The target is a DUF3768 domain-containing protein from Hyphomicrobiales.

Target sequence: MVLSQSSDHQRKIAILNDAFRSTFLCGSVCVTAGVHLLGNGFVKAALLAVRDFDRFEDANDPYDEHDFGSLVVLERKLFWKIDYYDPSMTHGSEDPANGEITRRVLTVMLAEEY

Starting nanobody, numbered sequentially along the chain: EVQLVESGGGLVQPGGSLRLSCAASGGTISNSLMGWFRQAPGKEREFVAAIDTGSGIAAYADSVKGRFTISADNSKNTAYLQMNSLKPEDTAVYYCAKLLGRNGDDWGQGTLVTVSS

Predicted starting complex, target first:
């Protein structure tokens, strides 16, 4: 149980999110229909750009969890986000810093779909 | 691009301890996200632990929490995984990674840990 610092808990969430986003391990990665329709080459470029994303700032990451970002790939503005579900994928996770009770889903979408 | 070399794997009895090392060259581990992953035979590679070498804050898979400790020594450009109270289910090839590099992640070749009586 982590009761000492909320910033430490948020940092642990960010570490887990970064590890998932950079490796695509221990979570699910999906793209929206809009992104999919732009073709396999675009999808590959988008996923690579999301893996390399490192521009977290207070304006776009106010809780310092590294769970959302905006980028441009081949002249298309995209958003990506990580959502936290329980293991049954029916409710939100009770504690995103606890990987055993959390299923992470990273979604890449067109900015107009957000 | 950073080259990572793991060492310290081997055969150990249940309840025993091992310390894995991950020496980096061609770049620094300072102000980076360093991680350990493992892959058991016939299974997918899974997360074990990661440390933000700037803040020193670490996150762990729950299966190893309390038994494993990730650390980094920036002056030696080396990350470590101290593994205590080892169990047969910890048997795997352990991989070190520097995550979120400019050209993606850098991975080591892996070091085998076998926990068997």
């Amino acid at each position: 149980m982590v009761l000492s610092q909320s910033s430490d808990h948020q940092r642990k969430i960010a570490i887990l999110n970064d590890a998932f986003r950079s490796t695509f391990l221990c979570g699910s990665v999906c793209v929206t229909a809009g992104v999919h329709l732009l073709g396999n080459g675009f999808v590959k470029a988008a996923l690579l750009a999301v893996r390399d994303f490192d521009r977290f700032e207070d304006a776009n990451d106010p809780y310092d969890e590294h769970d959302f970002g905006s980028l441009v790939v081949l002249e298309r503005k995209l958003f990506w986000k990580i959502d936290y579900y329980d293991p049954s994928m029916t409710h939100g996770s009770e504690d995103p810093a606890n990987g055993e009770i959390t299923r992470r889903v990273l979604t890449v979408m067109l900015a107009e779909e957000y | 691009e950073v080259q990572l070399v793991e060492s310290g794997g081997g055969l150990v009895q249940p309840g025993g301890s091992l310390r894995l090392s991950c020496a980096a060259s061609g770049g620094t581990i300072s102000n980076s996200l360093m991680g350990w992953f493992r892959q058991a035979p016939g299974k997918e590679r899974e997360f074990v632990a990661a440390i933000d070498t700037g803040s020193g804050i670490a996150a762990y898979a729950d299966s190893v929490k309390g038994r494993f400790t990730i650390s980094a020594d920036n002056s030696k450009n080396t990350a470590y995984l101290q593994m205590n109270s080892l169990k047969p289910e910890d048997t795997a090839v352990y991989y070190c990674a520097k995550l979120l590099g400019r050209n993606g992640d850098d991975w080591g070749q892996g070091t085998l840990v076998t926990v068997s009586s």

All structures and effects on binding here are computed predictions, not measurements.

Problem. The binder's CDR3 residue Leu100 rests against target Asp18 and Ser22. True or false: p.Leu100Pro strengthens predicted binding.

Solution. True, predicted binding improves, and this mutant becomes the running best. Pro100 only grazes target Ser22, Phe53 and Asp54, so added contact does not explain the gain. Proline restricts the backbone and may favor a useful loop shape.

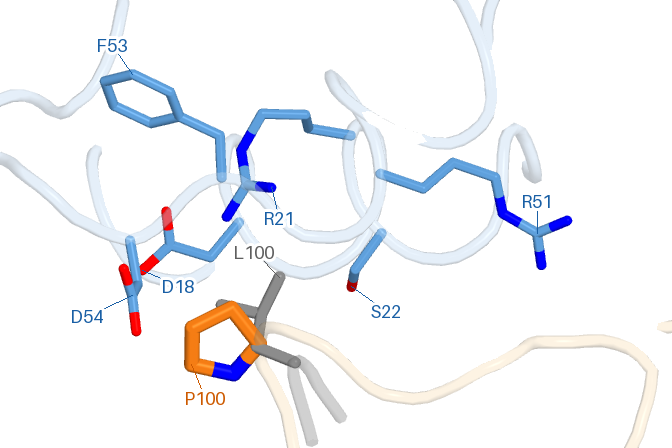
p.Leu100Pro near target Asp18, Ser22, Phe53 and Asp54, with the old side chain gray, the new one orange and target residues blue. Dashes in these pictures mark polar contacts in a single prediction; the text follows the consensus of the predictions, so the two can differ.

Problem. In the running best, CDR3 Asp105 only brushes target Arg51. Should we expect p.Asp105Val to boost binding?

Solution. Yes, a boost is predicted, and Val105 joins Pro100 in the running best. Valine sits against target Ser22, and the backbone of binder Asn103 gains a hydrogen bond to target Arg51, although binder Leu99 leaves target Ala19. A small nonpolar group is probably easier to bury here than a carboxylate.

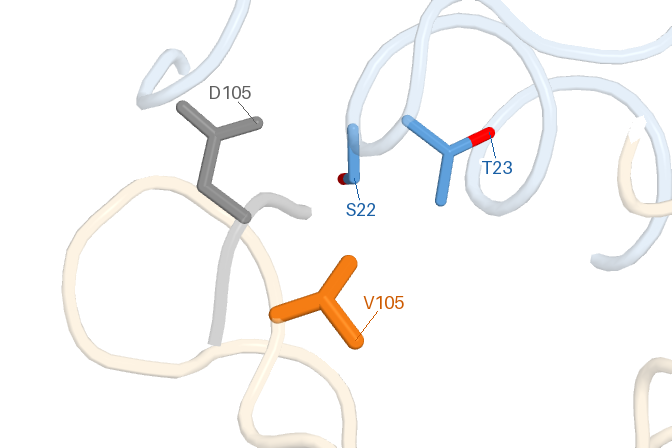
p.Asp105Val beside target Ser22 and Thr23, with the old binder laid onto the new pose.

Problem. CDR2 Ile57 lies against Asp8, Arg11 and Lys12 on a target helix. Choose one label for the predicted effect of p.Ile57Tyr: beneficial, detrimental or neutral.

Solution. Detrimental, by a large margin. Tyrosine hydrogen-bonds to target Asp8 and still touches Arg11, but binder Asp52 loses its salt bridge to target Arg11, and both this position and binder Ala59 lose target Lys12. The ring may be too bulky for CDR2 to settle against the helix.

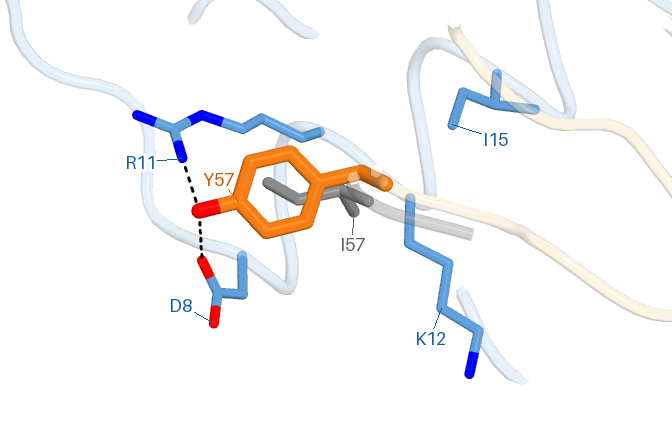
p.Ile57Tyr with target Asp8, Arg11, Lys12 and Ile15.

Problem. CDR3 Arg102 has no lasting contact with the target. Is p.Arg102Lys likely to harm binding?

Solution. No, it is predicted to be neutral, and the running best keeps arginine. Lysine makes no lasting contact either. Exchanging one positive side chain for another away from the target presumably changes little.

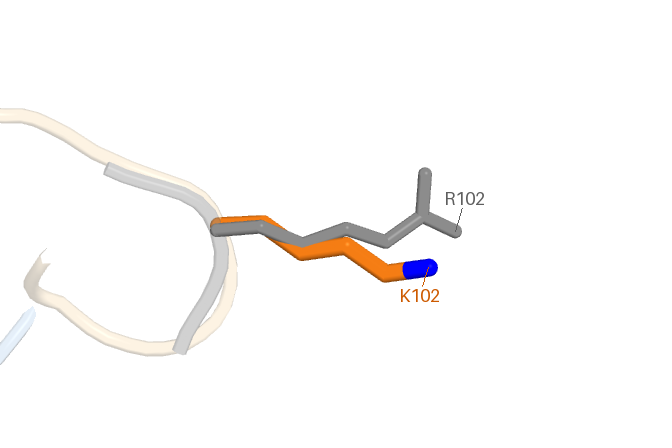
p.Arg102Lys, with no target residue close enough to be drawn.

Problem. In CDR3, Leu99 touches target Ser22, the Asn103 backbone bonds to target Arg51, and Gly104 skims target Ser22, Arg51 and Asp52. True or false: p.Leu99Val + p.Asn103Thr + p.Gly104Thr strengthens predicted binding.

Solution. False; predicted binding gets much weaker. Val99 keeps target Ser22 and Thr104 meets target Arg51, but the bond from position 103 disappears. Farther away, binder Phe37 loses target Thr23, and binder Ile57 loses target Asp8 and Lys12. Three beta-branched residues may reshape the loop, though no single mutation can be blamed.

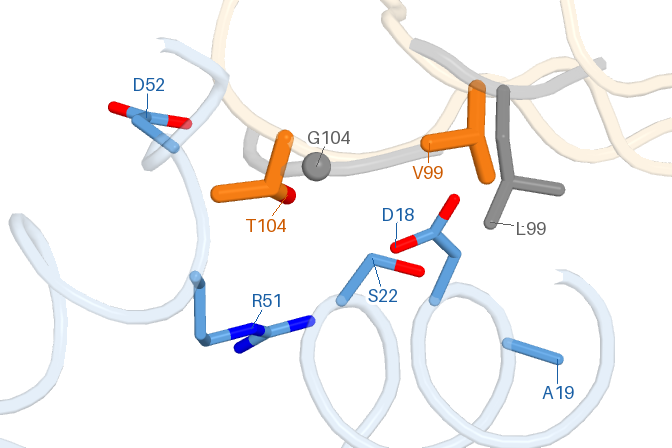
p.Gly104Thr and p.Leu99Val with target Asp18, Ala19, Ser22, Arg51 and Asp52.

Problem. CDR2 Ala58 makes only glancing contact with target Lys12 and Ile15. Should we expect p.Ala58Tyr to boost binding?

Solution. No, expect a decline. Tyrosine engages those residues no more than alanine does. Binder Ile57 trades target Lys12 for Ile15, and the salt bridge from binder Asp52 to target Arg11 is lost. The ring seems to disturb its neighbors while adding no useful contact.

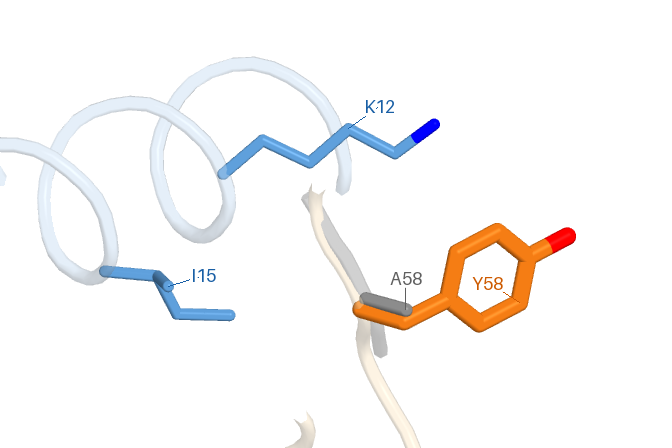
p.Ala58Tyr near target Lys12 and Ile15.

Problem. The binder's CDR2 Asp52 forms a salt bridge with target Arg11. Is the predicted effect of p.Asp52Glu beneficial, detrimental or neutral?

Solution. Neutral, and the running best stands. Glutamate keeps the bridge and reaches target Ile15, while binder Ile57 loses target Lys12. The longer side chain appears to be tolerated without offering a net advantage.

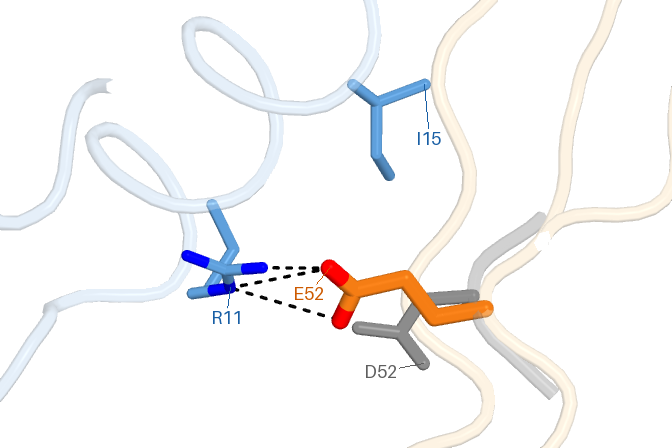
p.Asp52Glu with target Arg11 and Ile15.

Problem. CDR3 Pro100 holds no persistent target contact in the running best. Is p.Pro100Val likely to harm binding?

Solution. No, it is likely neutral, so proline stays. Valine settles against target Asp18, binder Ile57 gains target Ile15, and binder Leu99 shifts from target Ser22 to Ala19. However, binder Asn103 loses its backbone bond to target Arg51. These gains and losses may cancel.

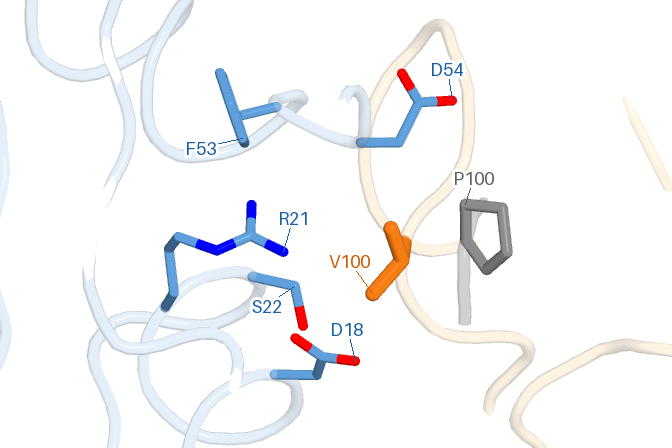
p.Pro100Val near target Asp18, Arg21 and Ser22.

Problem. None of CDR3 Pro100, Gly101 and Arg102 touches the target consistently. True or false: p.Pro100Val + p.Gly101Asn + p.Arg102Lys strengthens predicted binding.

Solution. True, predicted binding improves, and all three mutations enter the running best. Val100 meets target Asp18, while Asn101 and Lys102 just graze target Asp52. Binder Ile57 moves from target Lys12 to Ile15, binder Leu99 moves from target Ser22 to Ala19, and binder Asn103 loses its bond to target Arg51. Val100 and Lys102 are each neutral alone, which points to Asn101 or to the combination, perhaps acting through loop shape.

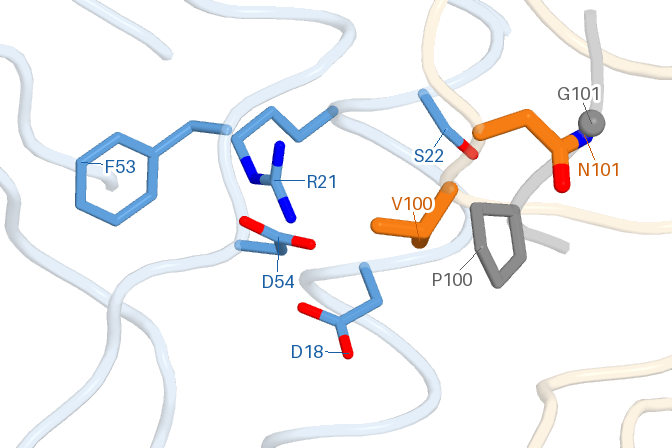
p.Pro100Val and p.Gly101Asn with target Asp18, Arg21, Ser22, Phe53 and Asp54.

Problem. In this running best, the binder's Asp52 has no salt bridge and only brushes target Ile15. Should we expect p.Asp52Pro to boost binding?

Solution. No, expect no change, and the mutation is not kept. Proline rests on target Ile15, while binder Ile57 gives up that residue for target Lys12. The contact seems merely to change hands, and a negative charge here appears dispensable in this design.

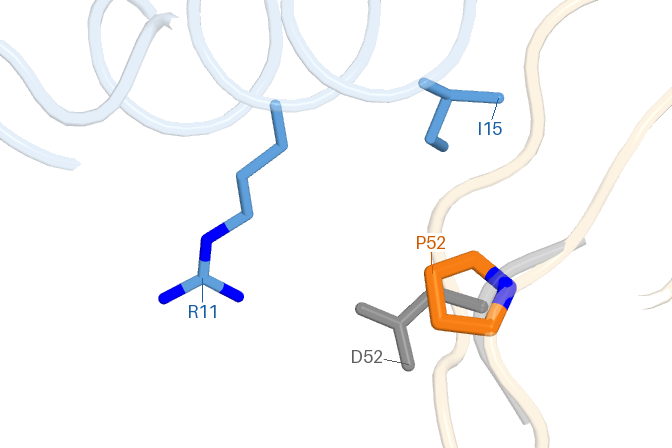
p.Asp52Pro beside target Arg11 and Ile15.

Problem. CDR3 Val105 sits against target Ser22. Choose a label for the predicted effect of p.Val105Asn: beneficial, detrimental or neutral.

Solution. Detrimental. Asparagine keeps the contact and even adds a hydrogen bond to the backbone of target Ser22, but that bond may not repay the cost of stripping water from an amide. Valine outperforms both aspartate and asparagine, suggesting that this spot prefers a nonpolar side chain.

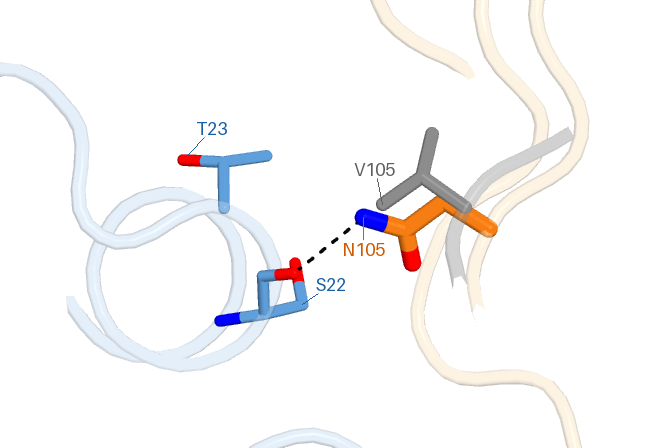
p.Val105Asn with target Ser22 and Thr23.

Problem. Binder Ala58 skims target Lys12 and Ile15, binder Val100 touches target Asp18, and the backbone of binder Gly104 hydrogen-bonds to target Asp52. Is p.Ala58Ile + p.Val100Ile + p.Gly104Arg likely to harm binding?

Solution. Yes, it is likely very harmful. Ile58 and Ile100 reproduce the old contacts, but Arg104 loses the backbone bond and only grazes target Arg51 and Asp52. Binder Phe37 and Ile57 lose target Thr23 and Asp8, respectively, and new bonds from the framework to target Asn98 and Glu100 do not compensate. Crowding at position 104 is plausible, although the mutations are not tested separately.

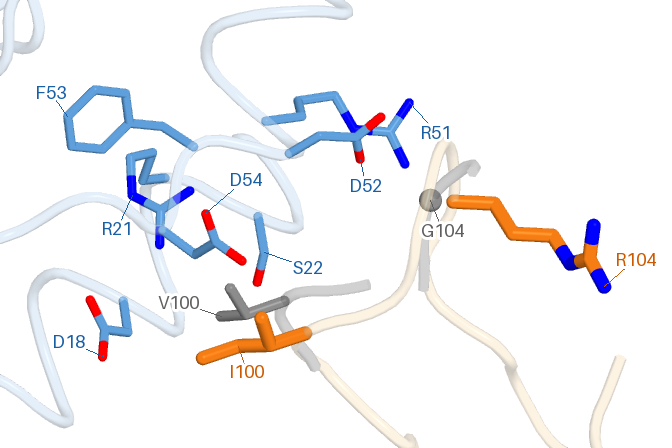
p.Val100Ile and p.Gly104Arg with target Asp18, Ser22, Arg51 and Asp52.

Problem. In CDR3, Asn101 brushes target Asp52, Asn103 brushes target Arg51 and Asp52, and Gly104 makes its backbone bond to target Asp52. True or false: p.Asn101Arg + p.Asn103Ser + p.Gly104Leu strengthens predicted binding.

Solution. False; predicted binding falls sharply. Arg101 finds no stable partner, Ser103 and Leu104 hardly reach target Asp52, and the backbone bond is gone. Glycine can adopt backbone angles that other residues resist, so its loss may distort the loop, though the other mutations may contribute.

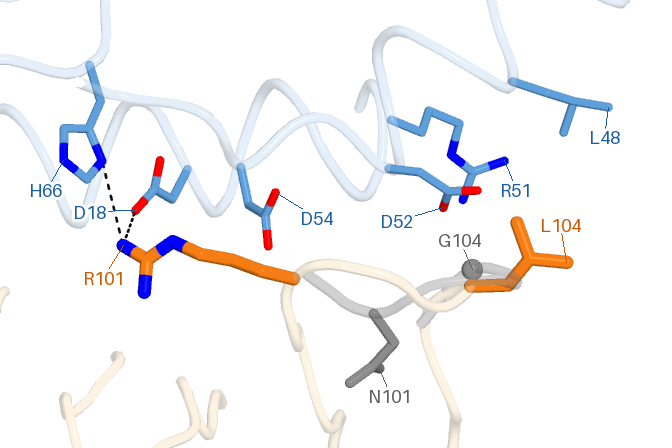
p.Gly104Leu and p.Asn101Arg near target Arg51, Asp52 and Asp54.

Problem. CDR1 Met34 has no regular target contact, while binder Asn101 grazes target Asp52 and the binder's Gly104 backbone bonds to it. Should we expect p.Met34Ile + p.Asn101Asp + p.Gly104Ser to boost binding?

Solution. No, expect a steep decline. The contacts do not explain it: they are essentially unchanged, and Ser104 even keeps the backbone bond. Asp101 could be repelled by target Asp52, serine could strain the loop, or Ile34 could disturb the nanobody's core.

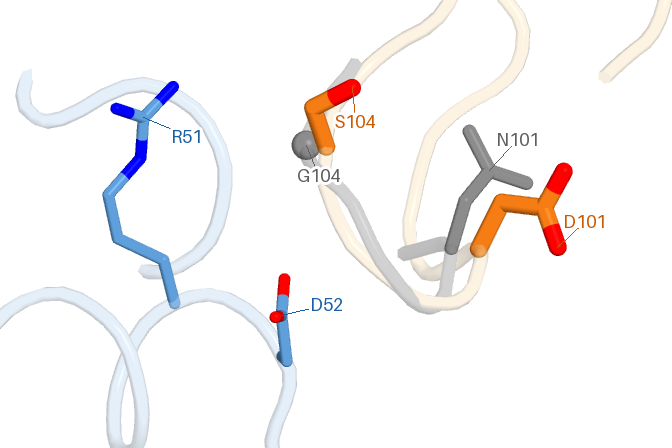
p.Gly104Ser and p.Asn101Asp beside target Arg51 and Asp52.

Problem. CDR2 Ile57 now lies against target Asp8, Arg11 and Ile15. Which label fits the predicted effect of p.Ile57Phe: beneficial, detrimental or neutral?

Solution. Detrimental. Phenylalanine keeps target Asp8 and Arg11 but not Ile15, and binder Ala59 loses target Lys12, as it does with tyrosine. Both aromatic residues do worse, suggesting that a compact, branched side chain fits this helix better than a flat ring.

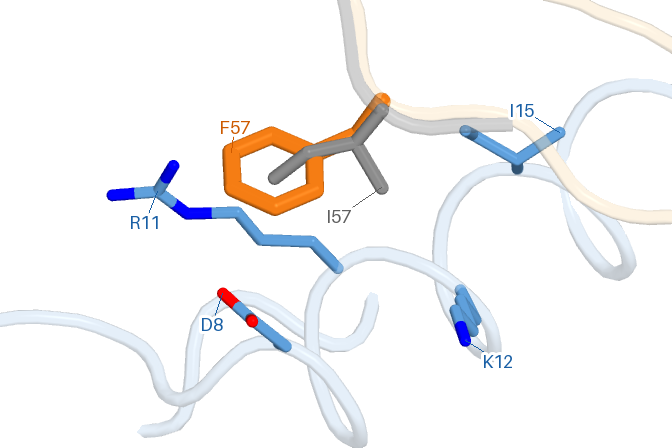
p.Ile57Phe with target Asp8, Arg11, Lys12 and Ile15.

Problem. CDR3 Val100 rests against target Asp18. Is p.Val100Glu likely to harm binding?

Solution. Yes, it is likely harmful. The new glutamate forms a salt bridge with target Arg21, but it also stays against target Asp18, placing two negative charges close together. That repulsion probably outweighs the bridge.

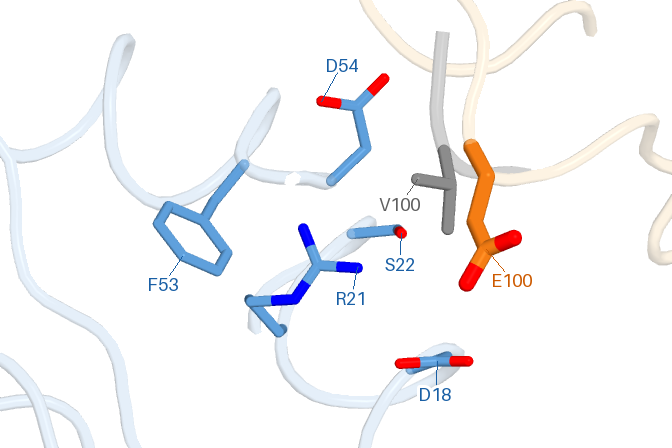
p.Val100Glu near target Asp18, Arg21 and Ser22.

Problem. CDR2 Ala50 scarcely reaches target Ile15. True or false: p.Ala50Leu strengthens predicted binding.

Solution. False; predicted binding gets weaker. Leucine does contact target Ile15, Leu16 and Ala19, but binder Phe47 loses target Ala19, binder Ile57 loses target Ile15, and binder Ala59 loses target Lys12. The larger side chain probably acts as a wedge, holding its neighbors off the helix.

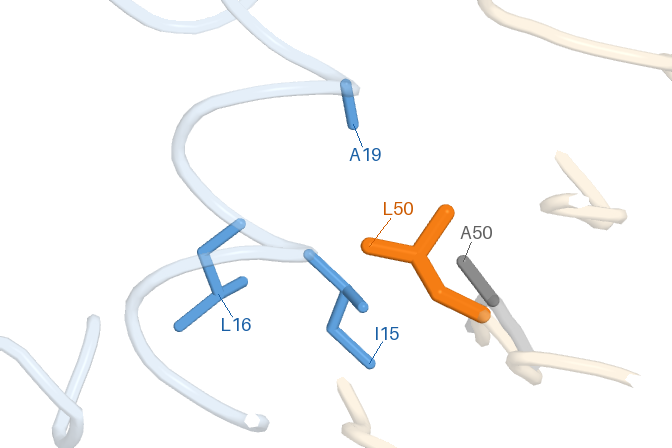
p.Ala50Leu with target Ile15, Leu16 and Ala19.

Problem. CDR1 Leu33 lies against target Ile15 and Asp18, binder Asp52 skims target Ile15, and binder Lys102 skims target Asp52. Should we expect p.Leu33Ile + p.Asp52Asn + p.Lys102Ile to boost binding?

Solution. No, expect a large decline. Ile33 loses target Ile15 and only grazes Asp18, while Asn52 and Ile102 remain marginal. Binder Ile57 also loses target Asp8, though binder Asp62 gains a hydrogen bond to target Asn98. Poorer packing at position 33 is a reasonable suspect, but this mutant does not isolate it.

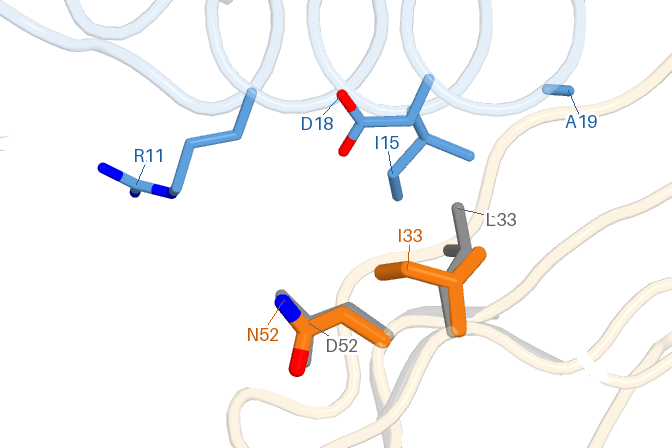
p.Leu33Ile and p.Asp52Asn with target Arg11, Ile15, Asp18 and Ala19.

The best design overall carries p.Leu100Val + p.Gly101Asn + p.Arg102Lys + p.Asp105Val relative to the start, all in CDR3. Its predicted binding is far better than that of the starting nanobody, and its interface is modelled with confidence.

Final sequence: EVQLVESGGGLVQPGGSLRLSCAASGGTISNSLMGWFRQAPGKEREFVAAIDTGSGIAAYADSVKGRFTISADNSKNTAYLQMNSLKPEDTAVYYCAKLVNKNGVDWGQGTLVTVSS

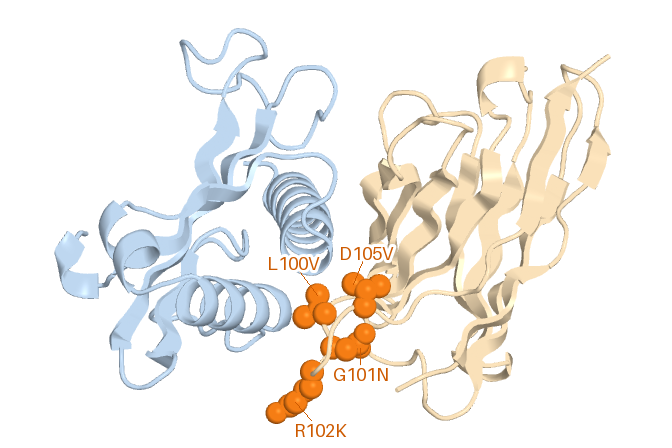
The final complex, with the target pale blue, the binder pale orange and the side chains that differ from the start shown as orange spheres.

The predictions favor a close, largely nonpolar fit along the target's helical stretch from Asp8 to Thr23. Binder Leu33, Ile57 and Ala59 surround target Ile15, binder Phe47 covers target Leu16 and Ala19, and binder Leu99 also meets Ala19. The framework's Phe37, Arg45 and Trp107 gather around target Leu25, with the two aromatic residues also touching Thr23. Within this surface, the predictions favor isoleucine over aromatic rings at binder position 57, and alanine over the larger residues tried at 50 and 58. Binder position 52 is more forgiving, tolerating glutamate or proline.

In CDR3, the predictions favor compact nonpolar residues: valine or proline at 100, near target Asp18, and valine at 105, against target Ser22. Asn101 and Lys102 are supported as a set with Val100. Gly104, whose backbone bonds to target Asp52, is safest left alone, since every mutant that replaces it fares far worse, although each also carries other mutations.

The changes to avoid are a negative charge beside target Asp18, a polar side chain at binder position 105, and extra bulk in CDR2. In these predictions, a new hydrogen bond or salt bridge is not enough when it comes with repulsion or displaces existing packing.